# Nanobody binding to a DUF1311 domain-containing protein

Target, a DUF1311 domain-containing protein from Alphaproteobacteria: MKMIAAAVAVFVMTAPAWADMPIYDVKKHCDAVAAFGGTPSQSILNGCLNMEQSAYDRLKPVWNTLPTAMQNHCDQVATFGGGGSYSLLSGCVDQEISAAKANENFRFKR

Starting nanobody, numbered sequentially along the chain: EVQLVESGGGVVQPGGSLRLSCVASRITDDIALMAWYRQTPGNQRDWLATILSNPNKNYADSVKGRFTVSRDNAKNTVYLQMNSLRPEDTALYYCRDQRRGYWGQGTLVTVSS

A model of the two together, with the target as the first chain:
């Protein structure tokens, strides 16, 4: 008599298809920044963490409203060097807004 | 500083259509990233749509396929075309400058049979 193993039912819970704020490893990012000269600096670490928190707080309320192309592009920019940075994410968003304005009036001259 | 003025609200039957306008008056800056929100009594303002440019838009799932945001840069105006309106679309509608956080005063839309 062969015993049949009990089937494990896997319940897949689907989340809403929205662009949530990306989750970055802020500590990993800021540890690397603080250790750039070889010996870690607590003052550089604290400054980096505060800048990351400030950028996150400014961006979170509007992040899911941004055009999807902007979200995807700026996430790639912010994670280029590894674990991601909210300061880079926020700066990329601001630059995309400013560039869109500039491109609206741009005419190439020959 | 930007001043935003919404218009085009009114009373419409279910299944009807309405087009809202948001005119930006600027002293110092252009509008670039603009959004529409709506608010029902006792609730926070709900995001509906954002436009950076006519091909660069985003919509809330609740209005996707029924609402269309667009802009006319020559008129410094953003539009919200609302089709297939439902009673739950009844709200005060606002435009917002997403970069600066400025709000208009709102325009009322009532959908009732």
């Amino acid at each position: 008599m062969k015993m049949i193993a009990a089937a494990v039912a896997v319940f897949v819970m689907t989340a809403p298809a929205w662009a949530d704020m990306p989750i970055y490893d802020v500590k990993k990012h800021c540890d690397a920044v603080a250790a750039f000269g070889g010996t870690p600096s607590q003052s550089i670490l604290n400054g980096c963490l505060n800048m990351e928190q400030s950028a996150y707080d400014r961006l979170k309320p509007v992040w899911n409203t941004l055009p999807t192309a902007m979200q995807n592009h700026c996430d790639q920019v912010a994670t280029f060097g590894g674990g991601g940075s909210y300061s880079l994410l926020s700066g990329c968003v601001d630059q995309e807004i400013s560039a869109a304005k500039a491109n609206e009036n741009f005419r190439f001259k020959r | 500083e930007v001043q935003l003025v919404e218009s085009g609200g009114g009373v419409v039957q279910p299944g009807g259509s309405l087009r809202l306008s948001c005119v930006a008056s600027r002293i110092t800056d252009d509008i670039a990233l603009m959004a529409w929100y709506r608010q029902t009594p006792g609730n926070q303002r709900d995001w509906l749509a954002t436009i950076l440019s006519n091909p660069n838009k985003n919509y809330a799932d609740s209005v996707k396929g029924r609402f269309t945001v667009s802009r006319d840069n020559a008129k410094n105006t953003v539009y919200l075309q609302m089709n297939s309106l439902r009673p739950e679309d009844t709200a005060l509608y606002y435009c917002r400058d997403q970069r600066r956080g400025y709000w208009g005063q709102g325009t009322l839309v009532t959908v009732s049979s």

All structures here are computer models, and the binding outcomes drawn from them are predictions rather than measurements.

## Around the target's Thr65–Pro67 segment and Ile97

Trial 1 applied p.Thr50Asn + p.Asn56Arg + p.Arg96Leu to the starting design, the first baseline, and was predicted to be strongly deleterious. In CDR2, Thr50 had rested against target Thr65 and hydrogen-bonded to its backbone, while Asn56 grazed target Pro67 and Ala69. Arg96 in CDR3 had only brushed target Val62. The variant could not be placed reliably on the target. Asparagine can form hydrogen bonds, but it lacks threonine's methyl group and holds its polar atoms farther out, so a poorer fit at Thr65 was one possible cause among the three changes.

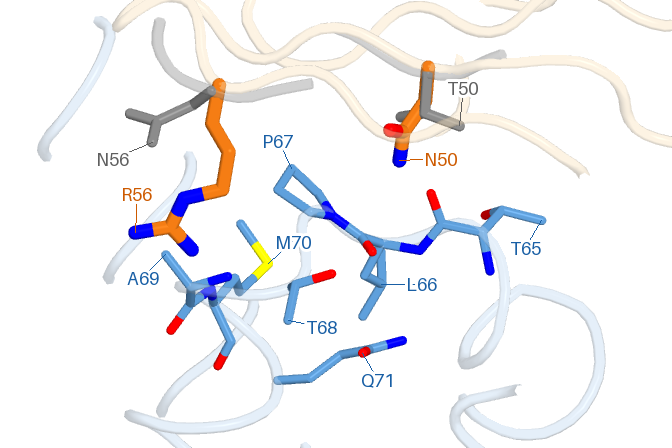
Binder mutations p.Asn56Arg + p.Thr50Asn, laid onto the baseline pose near target Thr65, Pro67 and Ala69, with old side chains in gray, new ones in orange and target residues in blue. These views use one predicted model apiece and draw its polar contacts as dashes; the description keeps to bonds found in a majority of the models.

In trial 2, p.Ala32Gly was predicted to be beneficial. This CDR1 alanine had been in faint contact with target Ile97, and the glycine lay lightly against both Ile97 and Lys101. So small a difference in contacts did not explain the gain. Glycine allows backbone angles that other residues disfavor, which may have helped the loop settle beside the target helix. Gly32 was carried into the new baseline.

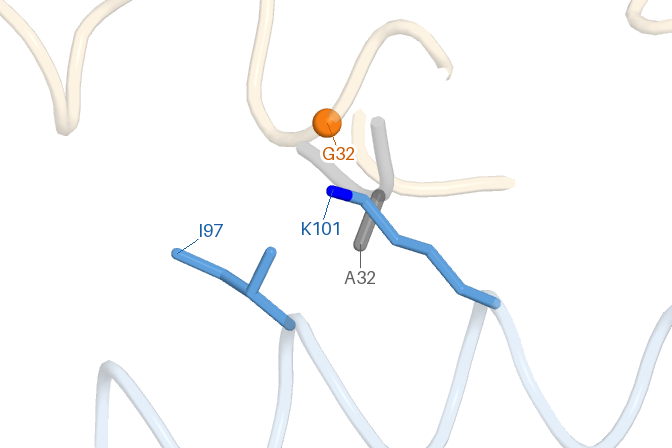
Binder mutation p.Ala32Gly beside target Ile97 and Lys101.

The modelled interface deteriorated sharply in trial 3, with p.Gly32Met + p.Arg96Pro. Both original residues had been marginal to the contact surface, Gly32 near target Ile97 and Lys101, and Arg96 near target Val62, yet the variant had no dependable binding pose. Methionine added a long side chain to CDR1. Proline removed a backbone hydrogen-bond donor at the base of CDR3 and might have distorted that loop, although the two effects could not be separated.

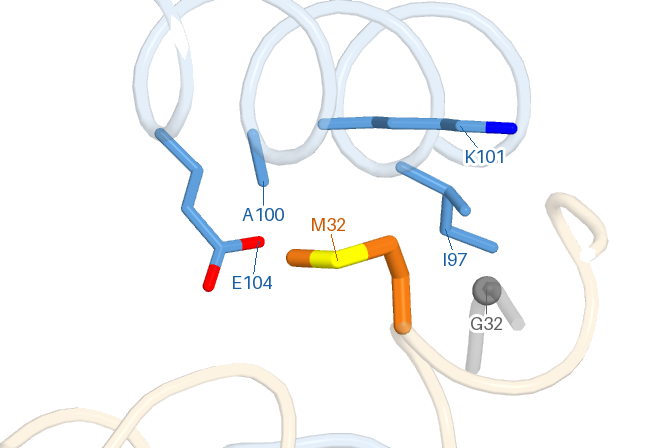
Binder mutation p.Gly32Met near target Ile97, Ala100, Lys101 and Glu104.

Trial 4 combined p.Leu52Phe + p.Asn58Ser + p.Arg99Lys and was predicted to be highly deleterious. In CDR2, Leu52 had sat on a nonpolar patch formed by target Met70, Ile97 and Ala100, and Asn58 had lain against target Leu66 with a hydrogen bond to its backbone. Arg99 in CDR3 had leaned on target Ile97, its positive charge close to that of target Lys101. No convincing complex emerged for the variant. Phenylalanine may have been too broad for the patch and serine too short to reach the backbone, while lysine retained the like charge.

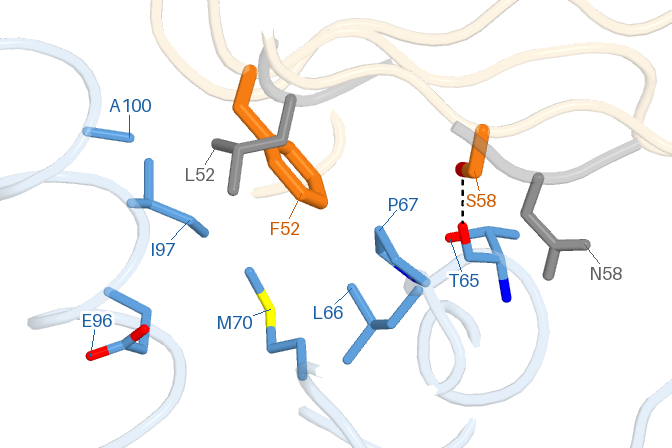
Binder mutations p.Leu52Phe + p.Asn58Ser among target Leu66, Met70, Ile97 and Ala100.

## The CDR1 and CDR2 edges

For trial 5, p.Ile31Leu + p.Gly32Leu + p.Asn54Ala, the prediction was neutral. Position 31 gave up its slight contact with target Lys101, and position 54 in CDR2 made no lasting contact before or after. Leu32 pressed against target Ile97 and Lys101 more fully than glycine had, and binder Asp30 gained a salt bridge to Lys101. Position 32 could evidently accommodate a sizeable side chain, but these added contacts brought no net benefit. The baseline was unchanged.

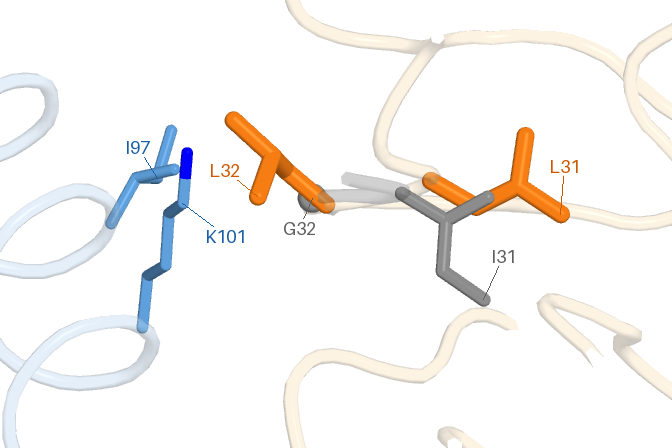
Binder mutations p.Gly32Leu + p.Ile31Leu beside target Ile97 and Lys101.

Trial 6 introduced p.Gly32Ser + p.Asn56Asp + p.Asn58Gln, and the modelled interface deteriorated markedly. Ser32 only skimmed target Ile97 and no longer reached Lys101. Asp56 lay on target Pro67 as the asparagine had, now placing a charge against a nonpolar ring. The clearest shift was at binder position 58, where the longer glutamine abandoned target Leu66 and its backbone, instead touching target Trp18 and hydrogen-bonding to Thr68. Together with the serine in trial 4, this suggested that asparagine had the length needed for the backbone bond, though neither mutation was tested alone.

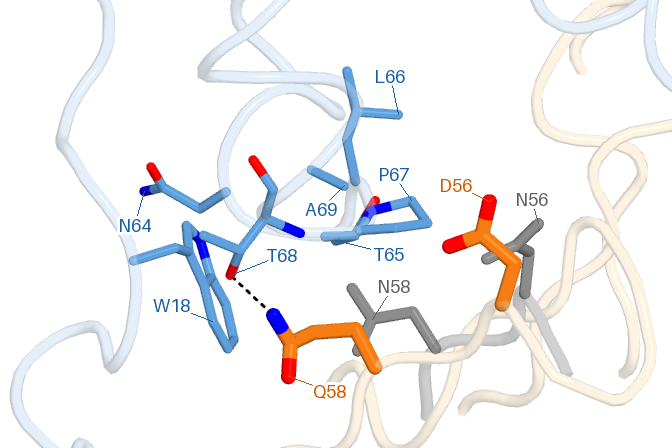
Binder mutations p.Asn58Gln + p.Asn56Asp near target Trp18, Leu66, Pro67 and Thr68.

## CDR3 and CDR2 between Asp94 and Pro67 of the target

The single mutation of trial 7, p.Arg99Gln, was predicted to be neutral. Glutamine preserved the contact with target Ile97, removed the positive charge near target Lys101 and hydrogen-bonded to target Asp94. In CDR1, binder Asp29 gained a salt bridge to Lys101 and binder Asp30 a hydrogen bond to target Asn105. These changes looked chemically favorable, so the contacts did not account for the flat result. The baseline kept Arg99.

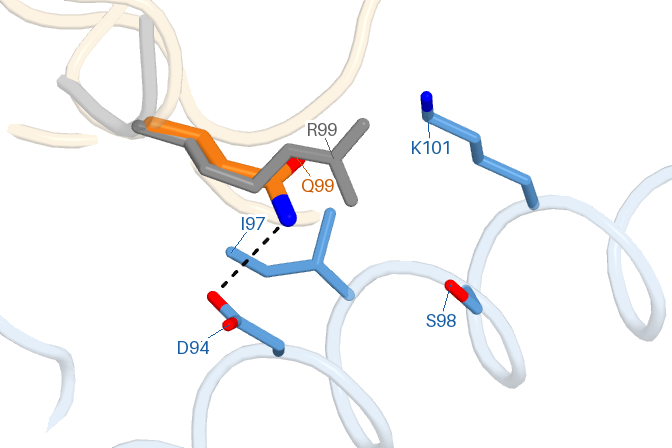
Binder mutation p.Arg99Gln near target Asp94, Ile97 and Lys101.

With p.Lys57Tyr + p.Arg96Ile, trial 8 was predicted to be severely deleterious. Lys57 in CDR2 had just reached target Pro67, and tyrosine made similarly glancing contact with Pro67 and Thr68. Ile96 lost the arginine's light touch on target Val62, while binder Leu33 gained contact with Pro67. None of this explained so large a drop. Arg96 had now been replaced by leucine, proline and isoleucine, always alongside other mutations and always with a large predicted loss, so it may have supported the shape of CDR3.

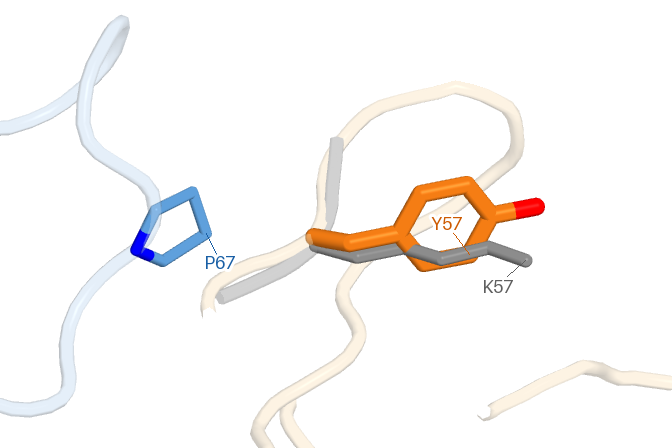
Binder mutation p.Lys57Tyr beside target Pro67.

Trial 9 brought in three aromatic residues, p.Thr50Trp + p.Lys57Trp + p.Arg99Phe, and the modelled interface deteriorated. Phe99 spread over target Leu59, Val93, Asp94 and Ile97, a largely nonpolar surface. Trp50 rested on target Pro67 in place of the threonine's bond to the Thr65 backbone, and Trp57 had no steady partner. The binder also shifted its pose. Its Leu33 gained contact with target Leu66 and Pro67, and its Asp30 formed a salt bridge with target Lys101. However, framework Trp47 left target Thr65, binder Asn56 left Pro67, and binder Asn58 lost its bond to the Leu66 backbone. The extra hydrophobic contact apparently did not make up for the loosened hold on the Thr65–Pro67 segment.

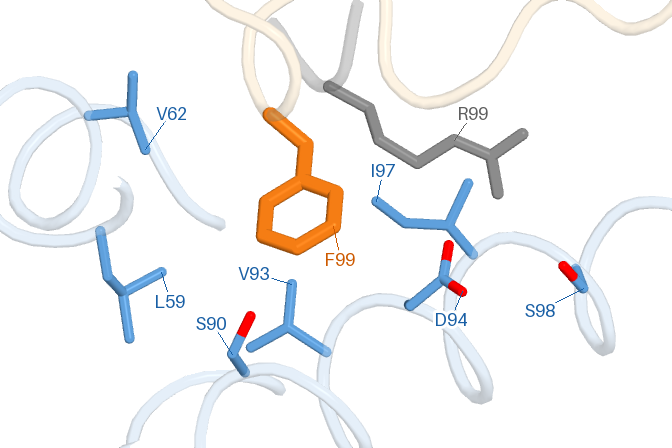
Binder mutation p.Arg99Phe among target Leu59, Val93, Asp94 and Ile97.

In trial 10, p.Thr50Asn + p.Asn56Gln + p.Arg99Glu was predicted to be strongly deleterious. The mutations replaced the residues that met the target's Thr65 backbone, Pro67 and Ile97, respectively, and the resulting model was too uncertain to show new contacts. Glutamate at binder position 99 might have complemented target Lys101, but it would also have brought a negative charge near target Asp94. The variant shared Asn50 with trial 1, which offered another possible cause.

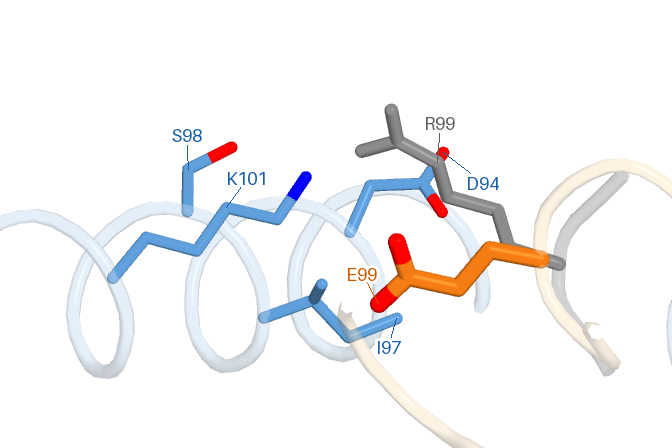
Binder mutation p.Arg99Glu, laid onto the baseline pose near target Asp94, Ile97 and Lys101.

## The CDR loops along the Asp94–Lys101 helix and the Pro67 loop

Trial 11 tested p.Ile31Val, and the modelled interface was essentially unchanged. Shortening this CDR1 side chain removed its fleeting contact with target Lys101. As with the leucine in trial 5, that contact seemed dispensable, and the baseline retained Ile31.

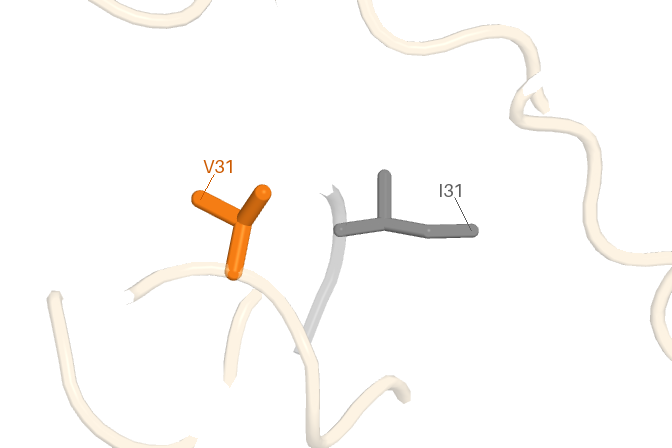
Binder mutation p.Ile31Val, with no target residue close enough to be drawn.

A steep deterioration of the modelled interface followed p.Gln98Trp in trial 12. Gln98 in CDR3 had hydrogen-bonded to target Thr65, and with tryptophan the binder found no credible placement. Because this mutation stood alone, the loss could be assigned to position 98. The large, rigid indole probably could neither reproduce the amide's hydrogen bond nor fit the space occupied by the slender glutamine.

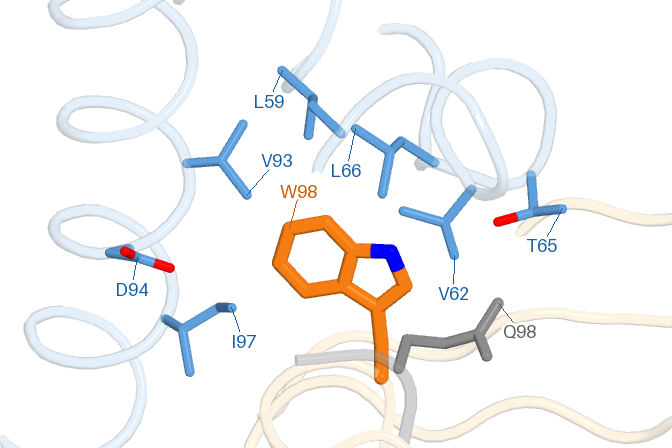
Binder mutation p.Gln98Trp, laid onto the baseline pose near target Val62, Thr65, Leu66 and Ile97.

Trial 13, p.Gly32Pro + p.Thr50Asn, was predicted to be highly deleterious. Gly32 had bordered target Ile97 and Lys101, and Thr50 had bonded to the target's Thr65 backbone. The variant yielded no trustworthy pose. Proline may have restricted the CDR1 backbone, but all three variants carrying Asn50 had now lost their pose. That pattern pointed to the importance of threonine here without isolating it.

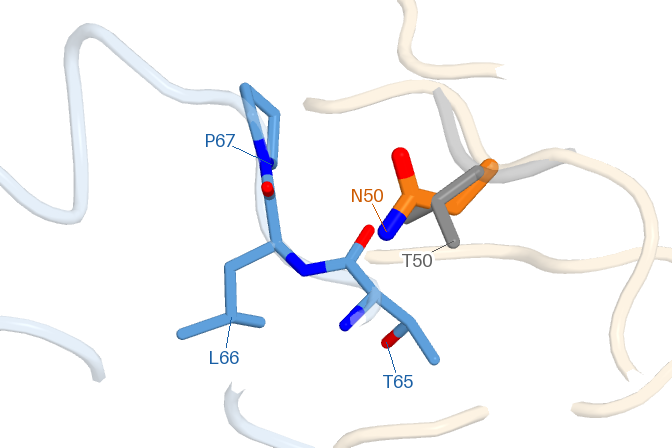
Binder mutation p.Thr50Asn, laid onto the baseline pose beside target Thr65, Leu66 and Pro67.

Trial 14 altered CDR2 with p.Ser53Thr + p.Asn56Leu + p.Lys57Thr, and the modelled interface improved. Ser53 had made no consistent contact, whereas threonine just reached target Ala100. Leu56 took over the asparagine's place on target Pro67, and Thr57 kept the lysine's light contact with that proline. Binder Asp30 came close to the like charge of target Glu104, a possible small cost. Leucine's nonpolar side chain plausibly suited the proline ring better than the polar or charged residues tried at position 56, though the gain belonged to the set. All three mutations entered the baseline.

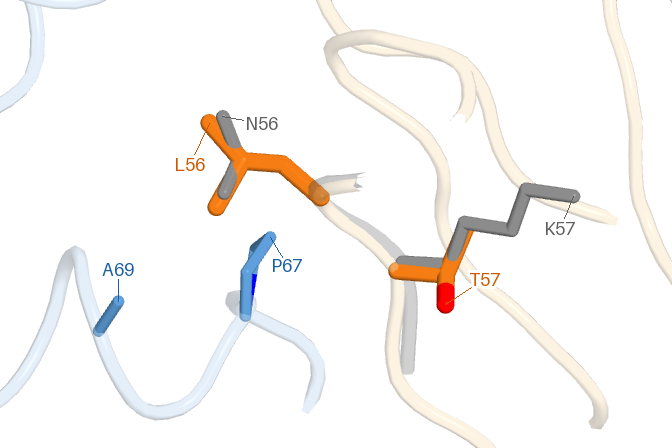
Binder mutations p.Asn56Leu + p.Lys57Thr near target Pro67 and Ala69.

In trial 15, the CDR3 pair p.Arg99Gln + p.Arg100Leu was predicted to be beneficial. Both arginines had been close to the positive charge of target Lys101. Gln99 again stayed against target Ile97 and hydrogen-bonded to target Asp94, while Leu100 made no sustained contact. Binder Asp30 no longer sat close to target Glu104, and binder Asn58 lost a hydrogen bond to the backbone of target Asn64. Relief of charge repulsion was a reasonable explanation. Since p.Arg99Gln alone had been neutral, the gain may have required the loss of both charges, or the altered CDR2 of this baseline. Both mutations were kept.

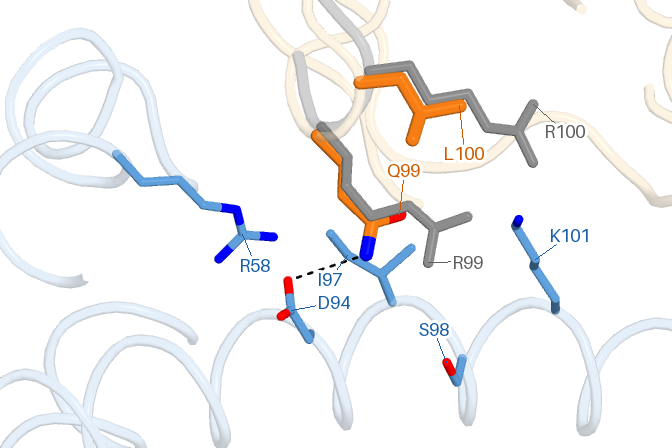
Binder mutations p.Arg99Gln + p.Arg100Leu near target Arg58, Asp94, Ile97 and Lys101.

The modelled interface deteriorated greatly in trial 16, under p.Leu33Asp + p.Thr57Ala + p.Gln99Gly. Leu33 in CDR1 and Gln99 in CDR3 had both covered target Ile97, with Gln99 also bonding to target Asp94, while Thr57 had only grazed target Pro67. The variant could not be positioned with confidence. Aspartate put a charge where a hydrophobic contact had been, and glycine removed a side chain altogether, so Ile97 was probably left poorly covered.

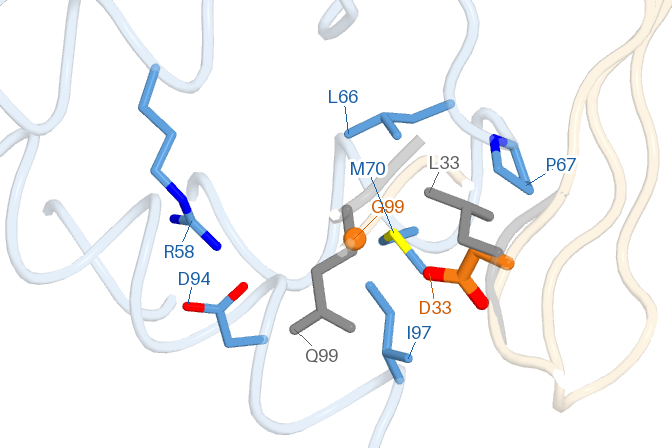
Binder mutations p.Leu33Asp + p.Gln99Gly, laid onto the baseline pose near target Pro67, Asp94 and Ile97.

## The whole interface

The best design came from trial 15 and carried p.Ala32Gly + p.Ser53Thr + p.Asn56Leu + p.Lys57Thr + p.Arg99Gln + p.Arg100Leu. Its interface was modelled with confidence and was greatly improved over that of the starting nanobody.

Final sequence: EVQLVESGGGVVQPGGSLRLSCVASRITDDIGLMAWYRQTPGNQRDWLATILTNPLTNYADSVKGRFTVSRDNAKNTVYLQMNSLRPEDTALYYCRDQQLGYWGQGTLVTVSS

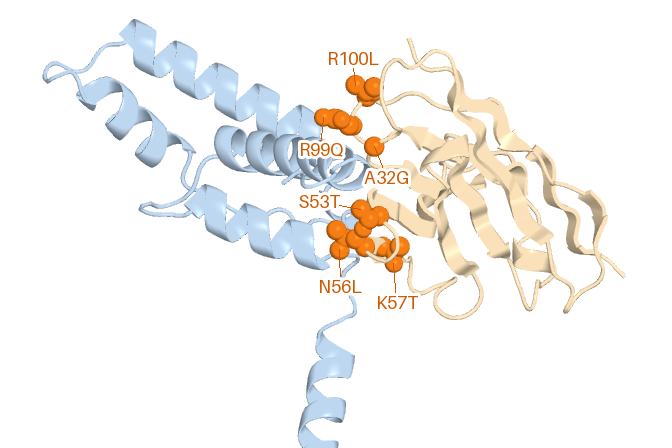
The final complex, with the target in pale blue, the binder in pale orange and side chains that differ from the start as orange spheres.

## What the target wants from a binder

At target Thr65 and Leu66, the predictions favored compact, precisely placed hydrogen-bonding side chains. Binder Thr50 and Asn58 bonded to the target backbone, and binder Gln98 bonded to Thr65 and lay against Val62, with framework Trp47 also resting on Thr65. Tryptophan at position 98 was strongly disfavored on its own, and every combination that replaced Thr50 or Asn58 was predicted to be deleterious.

The nonpolar surface was best served by leucines: binder Leu33 on target Ile97, Leu52 on Met70, Ile97 and Ala100, and Leu56 on Pro67. Near target Asp94 and Lys101, the models favored an uncharged CDR3 pair, with Gln99 supplying a hydrogen bond and Leu100 replacing the second arginine. At the rim, binder Asp30 hydrogen-bonded with target Lys101 and Asn105, and framework Asn73 lay against target Glu104. Glycine was preferred to alanine at binder position 32, while position 31 tolerated conservative changes.

The predictions argued against bulky aromatics in CDR2, charged residues on the nonpolar patch and replacement of binder Arg96, although these cautions all rested on combined mutations. Added contacts were not enough by themselves, and the favored designs all kept their backbone hydrogen bonds to target Thr65 and Leu66.